User: The target is a WXG100 family type VII secretion target from Brachybacterium: MAFKGMNPEEGREVAQGVTEAGSQILELIDGVTQLVNSVEWVGPDYDAYRDEWNSFLSGPVAELVNGLEAKGKELTQHAEEQDVTSNQG

The starting binder is a nanobody: QVQLVESGGGLVQAGGSLRLSCAASGSIFSLYANGWYRQAPGKQRELVATISSSGTTDYADSVKGRFTISRDNAKNTVYLQMNSLKPEDTAVYYCRHGPFVWSDYGAYWGQGTQVTVSS

Folding the sequences together gives this model.
């Protein structure tokens, strides 16, 4: 008799938490980016700051989003596997 | 506020091709996943293709080899190239724009564009 190690309902609750956190993080980043793009600041210092901001988006922020996508996908797959096993028997 | 504008639908003969476009605004496009879904009359909406923020693609079995999803982050646009169209591909096609391919939480949807494939 094999015991499965996860309650699928708890697994889905965690996956939903990852989704909500990721969505909220992206909404905040979207908002700050709009402020950066709309600030009344003209000149090469602003151009450099905006370029660095874009690098921050394409580097660390993109890595975080990719990580959250991977972790949420893992939880969702585990919960589905538990449901299939329970329904079969 | 995120807005999505689909275009490129229309009437085409079987065996023909169409390219759908979906332009997004109000989000950092490169950080979002995108997808195309379709709904034929009397049927449930079904997944056609997805592309993650990192560029990983996935397709429904019914369209593999005929449809190609792609994205242009500089233009904030996702595309669906549809080749070898069949009457069964007739549907309203919806653009989806959301944080993750595996979840609709926080996702935005376009208004849809009609694709009609005549025999």
């Amino acid at each position: 008799m094999a015991f499965k190690g996860m309650n699928p309902e708890e697994g889905r609750e965690v996956a939903q938490g990852v989704t909500e956190a990721g969505s909220q993080i992206l909404e905040l980043i979207d908002g700050v980016t709009q402020l950066v793009n709309s600030v009344e600041w003209v000149g090469p210092d602003y151009d450099a700051y905006r370029d660095e901001w874009n690098s921050f988006l394409s580097g660390p922020v993109a890595e975080l989003v990719n990580g959250l996508e991977a972790k949420g996908k893992e939880l969702t797959q585990h919960a589905e596997e538990q449901d299939v096993t329970s329904n079969q028997g | 506020q995120v807005q999505l504008v689909e275009s490129g639908g229309g009437l085409v003969q079987a065996g023909g091709s169409l390219r759908l476009s979906c332009a997004a605004s109000g989000s950092i496009f490169s950080l979002y996943a995108n997808g195309w879904y379709r709904q034929a009359p009397g049927k449930q909406r079904e997944l056609v293709a997805t592309i993650s923020s990192s560029g990983t693609t996935d397709y429904a079995d019914s369209v593999k080899g005929r449809f190609t999803i792609s994205r242009d982050n500089a233009k904030n646009t996702v595309y669906l190239q549809m080749n070898s169209l069949k009457p069964e591909d007739t549907a309203v096609y919806y653009c989806r724009h959301g944080p993750f391919v595996w979840s609709d939480y926080g996702a935005y949807w376009g208004q849809g564009t009609q694709v009609t494939v005549s025999s």

How does it sit?

Expert: It lies across the target's helices. In CDR1, Ile28, Leu31 and Tyr32 cover the area around target Leu26 and Asp30. CDR2 reaches target Asn66, while CDR3 lays Phe100, Trp102 and Tyr105 around target Thr19, Ser23 and Glu69. Numbering is sequential along each chain, not an antibody scheme. All structures and binding changes here are computed, not measured.

User: After p.Ser54His and p.Trp102His, does it bind more or less avidly?

Expert: Less avidly, the prediction says. Ser54 in CDR2 only grazes target Asn66, whereas Trp102 rests against target Thr19, Glu69, Gly72 and Lys73. The variant has no reliable placement, so its contacts cannot explain the decline.

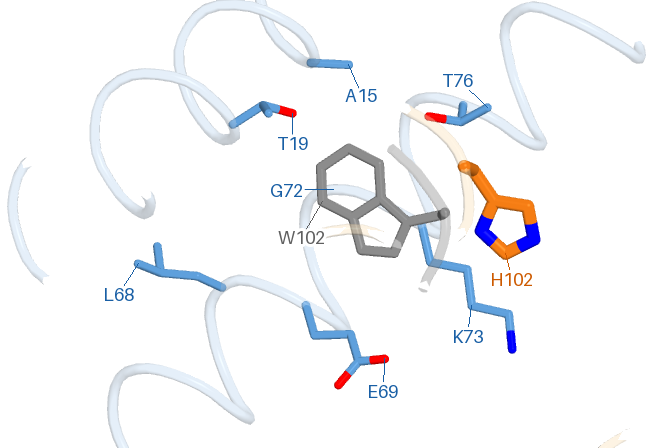
p.Trp102His overlaid on the earlier pose near target Thr19, Glu69 and Lys73, with the old side chain gray, the new orange and target residues blue. In every panel, a dashed line is a polar contact in that particular model; the text counts only contacts that most of the models share.

User: Where does p.Tyr32Arg with p.Tyr105Phe land relative to the start?

Expert: Above it in predicted binding, becoming the incumbent. Arg32 keeps contact with target Leu26 and turns a hydrogen bond with target Asp30 into a salt bridge. Phe105 still covers target Thr19, Glu20 and Ser23, without the backbone hydrogen bond. Charge pairing plausibly helps, though this variant cannot separate the mutations.

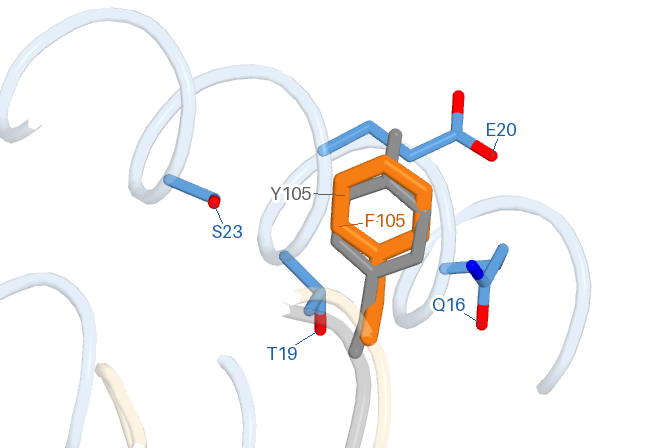
p.Tyr105Phe beside target Thr19, Glu20 and Ser23.

User: Is p.Ser52Thr with p.Val101Ala an upgrade?

Expert: Yes, a predicted upgrade, and both carry forward. In CDR2, threonine's extra methyl turns a glancing contact with target Glu69 into packing. In CDR3, Ala101 gives up valine's packing there but keeps the backbone hydrogen bond. Either could be responsible.

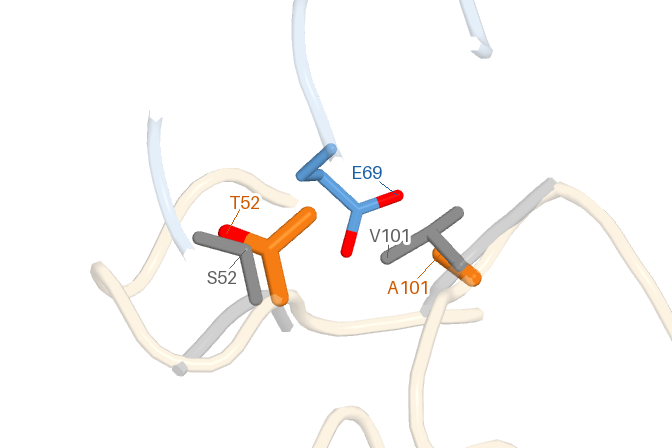
p.Val101Ala and p.Ser52Thr around target Glu69.

User: After p.Trp102Tyr, is binding more or less avid?

Expert: More avid, as modelled, making this the incumbent. Tyrosine loses tryptophan's reach to target Ala15 and Val18 but retains Thr19, Glu69, Gly72 and Lys73, and adds a hydrogen bond to Thr19. A smaller ring with a hydroxyl seems to suit this partly polar surface. Binder Ser54 also replaces Ser53 in bonding to target Asn66.

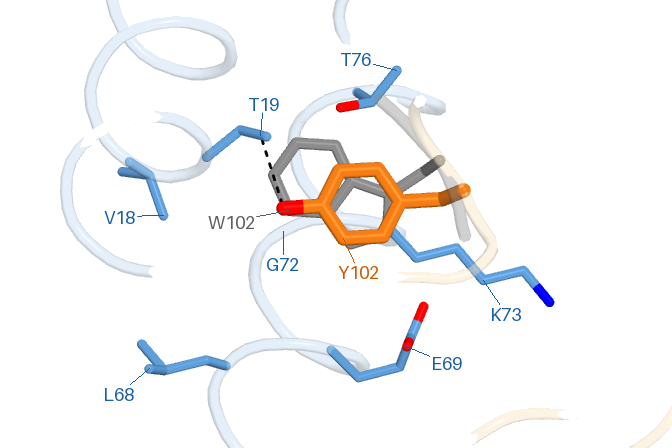
p.Trp102Tyr among target Thr19, Glu69, Gly72 and Lys73.

User: Where does p.Leu31Tyr land?

Expert: Far below the incumbent, by prediction. Leu31 sits on the target's hydrophobic Val61, Ala62 and Val65. With tyrosine, the binder adopts another pose, and the ring meets target Thr19, Gly22, Ser23 and Val65. It may be too bulky for the original patch.

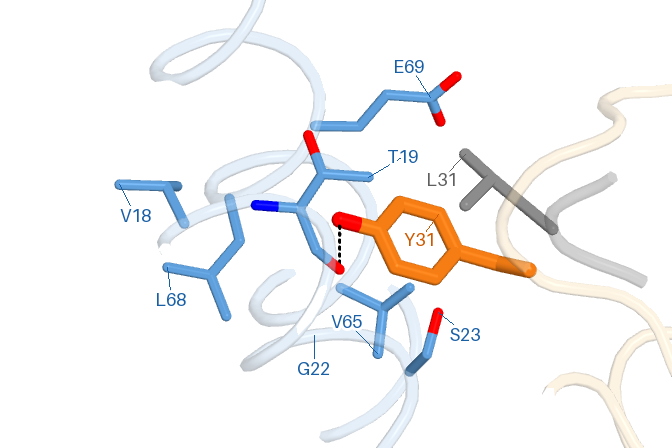
p.Leu31Tyr near target Thr19, Ser23 and Val65, with the old binder overlaid on the new pose.

User: Is p.Ser27Arg an upgrade?

Expert: No, a predicted sideways move, so it is not kept. Ser27 in CDR1 skims target Asp30, while arginine forms a salt bridge with target Glu27. Perhaps the cost of immobilizing and dehydrating arginine cancels the gain.

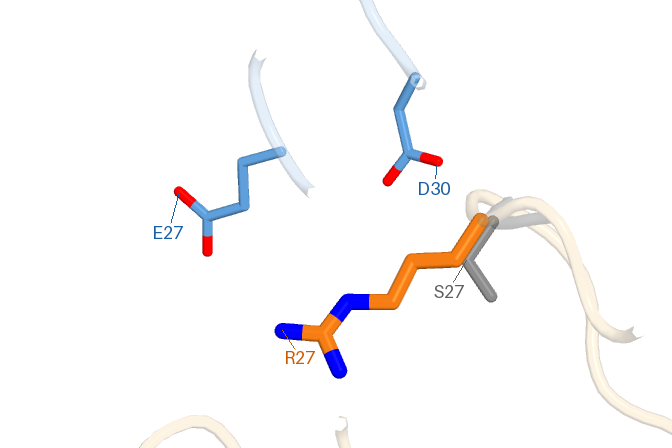
p.Ser27Arg near target Glu27 and Asp30.

User: With p.Phe100Arg and p.Ala101His, more or less avid?

Expert: Far less, the model suggests, with no dependable pose. Phe100 nestles among target Gly22, Leu26, Leu68 and Glu69, and Ala101 bonds to that glutamate through its backbone. Burying charge among leucines could be costly, but histidine might also crowd the loop.

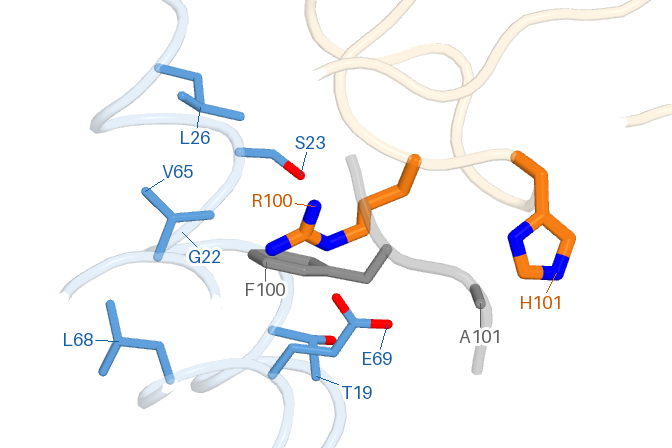
p.Phe100Arg and p.Ala101His near target Leu26, Leu68 and Glu69.

User: Where does p.Ala101Pro land?

Expert: Far below the incumbent in predicted binding. The backbone hydrogen bond to target Glu69 disappears, leaving only slight contact. Proline has no amide hydrogen to donate and restricts the loop, which probably explains the loss.

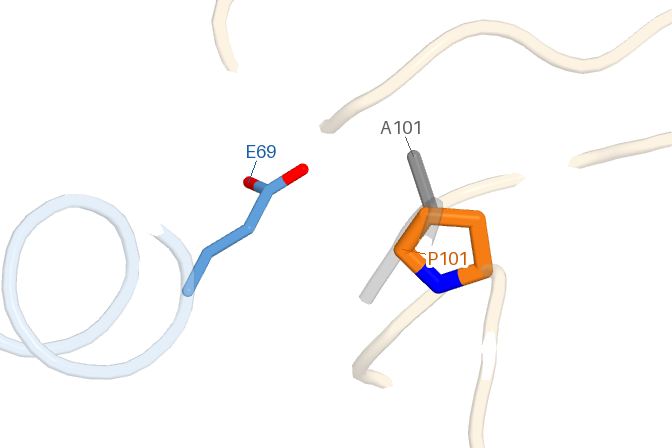
p.Ala101Pro beside target Glu69.

User: Is p.Ser103Ala an upgrade?

Expert: No, the prediction is level, and serine stays. Either side chain at this CDR3 position just brushes target Thr19, so the hydroxyl appears dispensable.

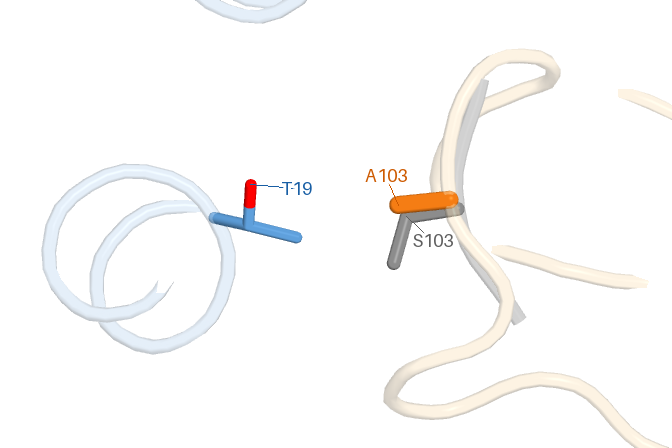
p.Ser103Ala beside target Thr19.

User: After p.Phe105Val, more or less avid?

Expert: Apparently neither; computed binding looks unchanged, and phenylalanine remains. Valine keeps target Glu20 and trades Ser23 for Thr19, suggesting that a ring is optional here.

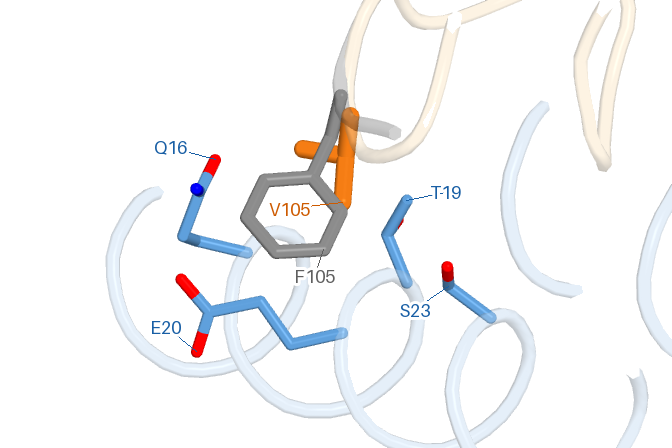
p.Phe105Val near target Thr19, Glu20 and Ser23.

User: Where does p.Leu31Tyr with p.Ala101Ile land?

Expert: Far below the incumbent, as predicted binding goes. Tyr31 keeps target Val61 and Ala62 but swaps Val65 for Leu26, while Ile101 preserves the backbone bond. The pose shifts, pulling binder Ile28 off target Ile29 and Leu57. Tyrosine's poor showing alone makes it a suspect, without clearing isoleucine.

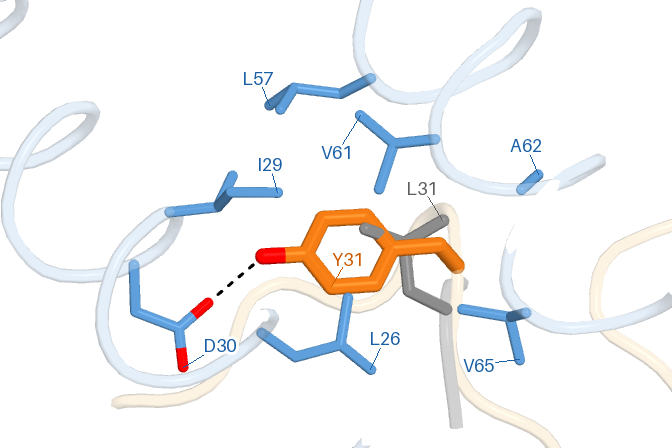
p.Leu31Tyr near target Leu26, Val61 and Ala62.

User: Is p.Leu31Val with p.Ser53Trp an upgrade?

Expert: No, a large predicted downgrade, in a different pose. Val31 makes no lasting target contact, and position 53 in CDR2 goes from brushing target Val65 to brushing Glu27. Valine may be too short, tryptophan too large, or both.

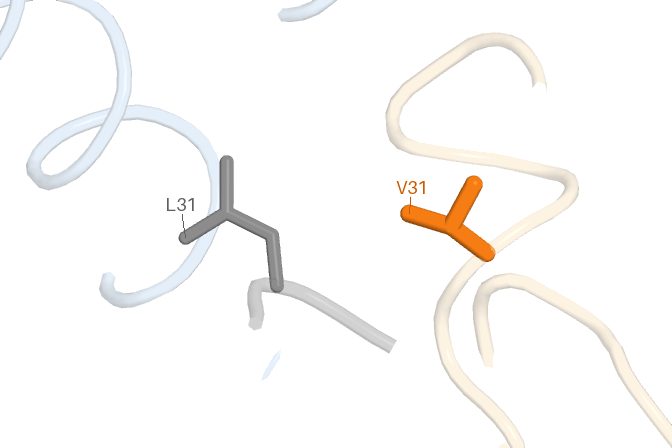
p.Leu31Val with the old binder overlaid on the new pose and no target residue close enough to draw.

User: After p.Arg32Tyr, more or less avid?

Expert: Much less, by prediction, and no trustworthy pose emerges. Neutral tyrosine cannot reproduce the salt bridge to target Asp30. This lone reversal supports arginine's importance in the incumbent, probably through its charge.

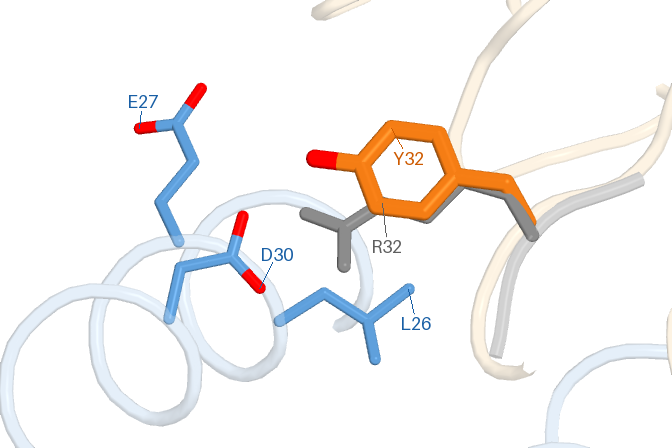
p.Arg32Tyr overlaid on the earlier pose near target Leu26, Glu27 and Asp30.

User: Where does p.Ser53Ala land?

Expert: On par in the model, so the incumbent stands. Serine grazes target Val65, and alanine grazes both Val65 and Asn66. Binder Ser54 loses its hydrogen bond to that asparagine, apparently at little cost.

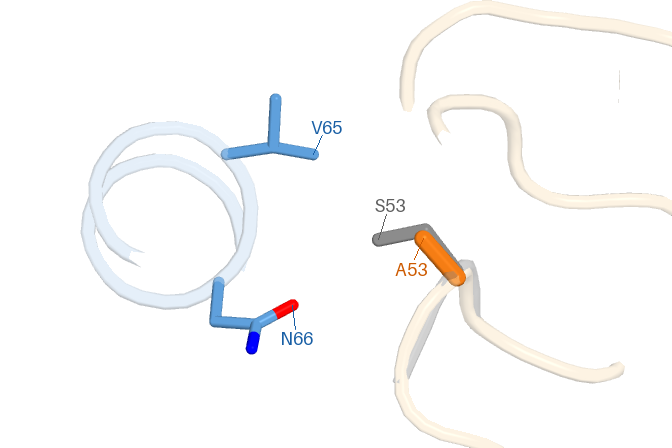
p.Ser53Ala beside target Val65 and Asn66.

User: Is p.Ser53Lys with p.Phe105Leu an upgrade?

Expert: No, a steep predicted downgrade. Lys53 gains a hydrogen bond to target Asn66, and Leu105 leaves target Ser23 for Gln16 and Thr19 while keeping Glu20. Binder Leu31 loses target Val65, and binder Thr52 loses target Glu69. Since valine is tolerated at 105, lysine seems the likelier cause, though neither is isolated.

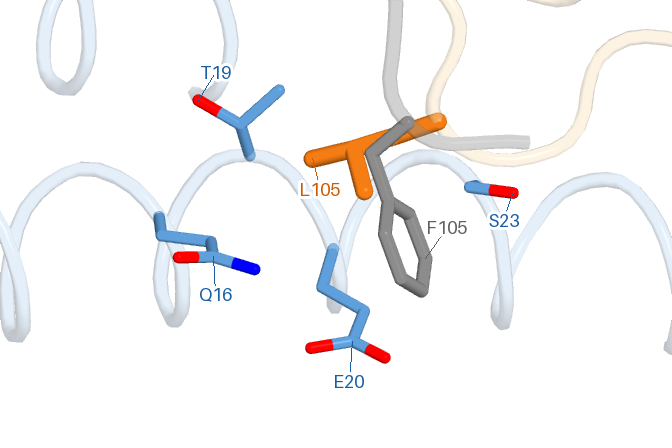
p.Phe105Leu near target Gln16, Thr19 and Glu20.

User: After p.Tyr102Val, more or less avid?

Expert: Far less, as computed. Tyrosine's hydrogen bonds and broad contact from target Thr19 to Lys73 shrink to a faint touch on Glu69. Valine seems too short to span the two helices.

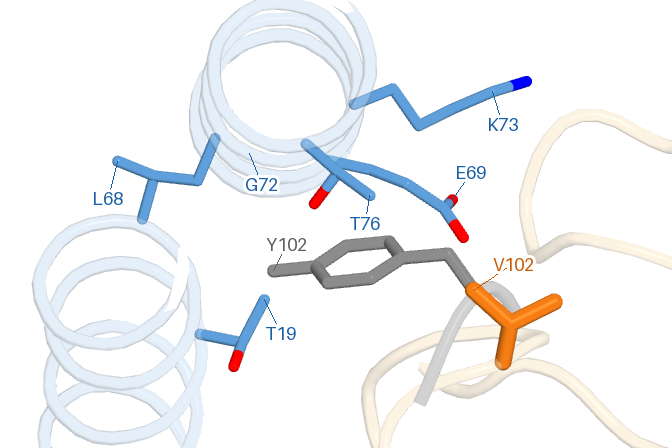
p.Tyr102Val among target Thr19, Glu69, Gly72 and Lys73.

User: Where does p.Ala101Lys with p.Phe105Tyr land?

Expert: Far below the incumbent in the prediction. Tyr105 adds hydrogen bonds to target Ser23 and Gln24, but Lys101 loses the backbone bond to target Glu69 and forms no salt bridge in return. That loss echoes the proline variant, although the blame cannot be separated.

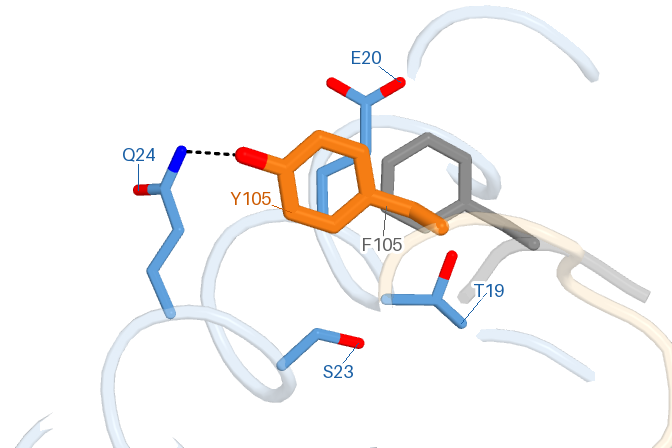
p.Phe105Tyr near target Glu20, Ser23 and Gln24.

User: Is p.Ile28Val with p.Ser103Met an upgrade?

Expert: No, a large downgrade is expected. Val28 keeps target Asp30 and Thr33 but loses the hydrophobic Ile29 and Leu57. Met103 goes beyond serine's light touch to lie against target Thr19, Glu69 and Gly72. Lost packing in CDR1 or crowding in CDR3 could each explain it.

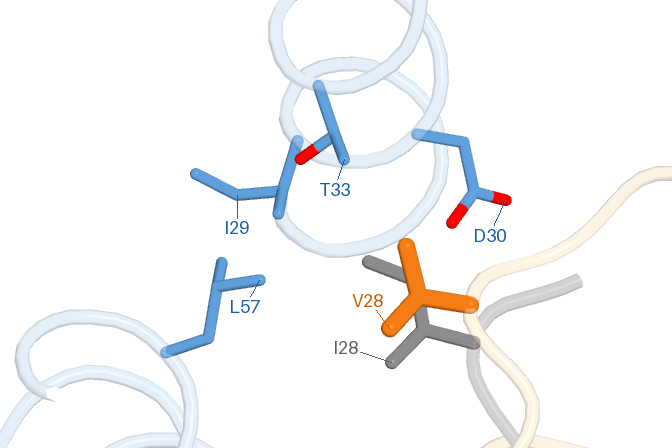
p.Ile28Val near target Ile29, Asp30, Thr33 and Leu57.

User: Which design is best overall?

Expert: The one carrying p.Tyr32Arg, p.Ser52Thr, p.Val101Ala, p.Trp102Tyr and p.Tyr105Phe. It has a confidently modelled interface and far better predicted binding than the start.

Its sequence is: QVQLVESGGGLVQAGGSLRLSCAASGSIFSLRANGWYRQAPGKQRELVATITSSGTTDYADSVKGRFTISRDNAKNTVYLQMNSLKPEDTAVYYCRHGPFAYSDFGAYWGQGTQVTVSS

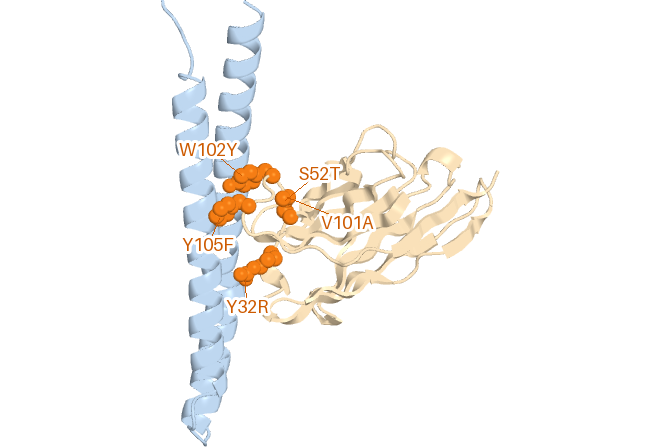
The final complex, with the target pale blue, the binder pale orange and side chains that differ from the start as orange spheres.

User: What does this target want from a binder?

Expert: The predictions favor aliphatic Ile28 and Leu31 against the target's hydrophobic patch, with Arg32 pairing with target Asp30. In CDR3, they favor Phe100 against target Leu26 and Leu68, a small residue at 101 whose backbone bonds to target Glu69, and Tyr102 spanning target Thr19 to Lys73. Thr52 also meets that glutamate, though support for it, Ile28 and Phe100 comes only from paired mutations.

Binder positions 27, 53, 103 and 105 each tolerate a substitution without predicted gain. The predictions argue against tyrosine at 31 or 32, proline at 101, valine at 102 and, less certainly, bulky side chains at 53, 101 and 103. Added polar contacts alone do not ensure better predicted binding.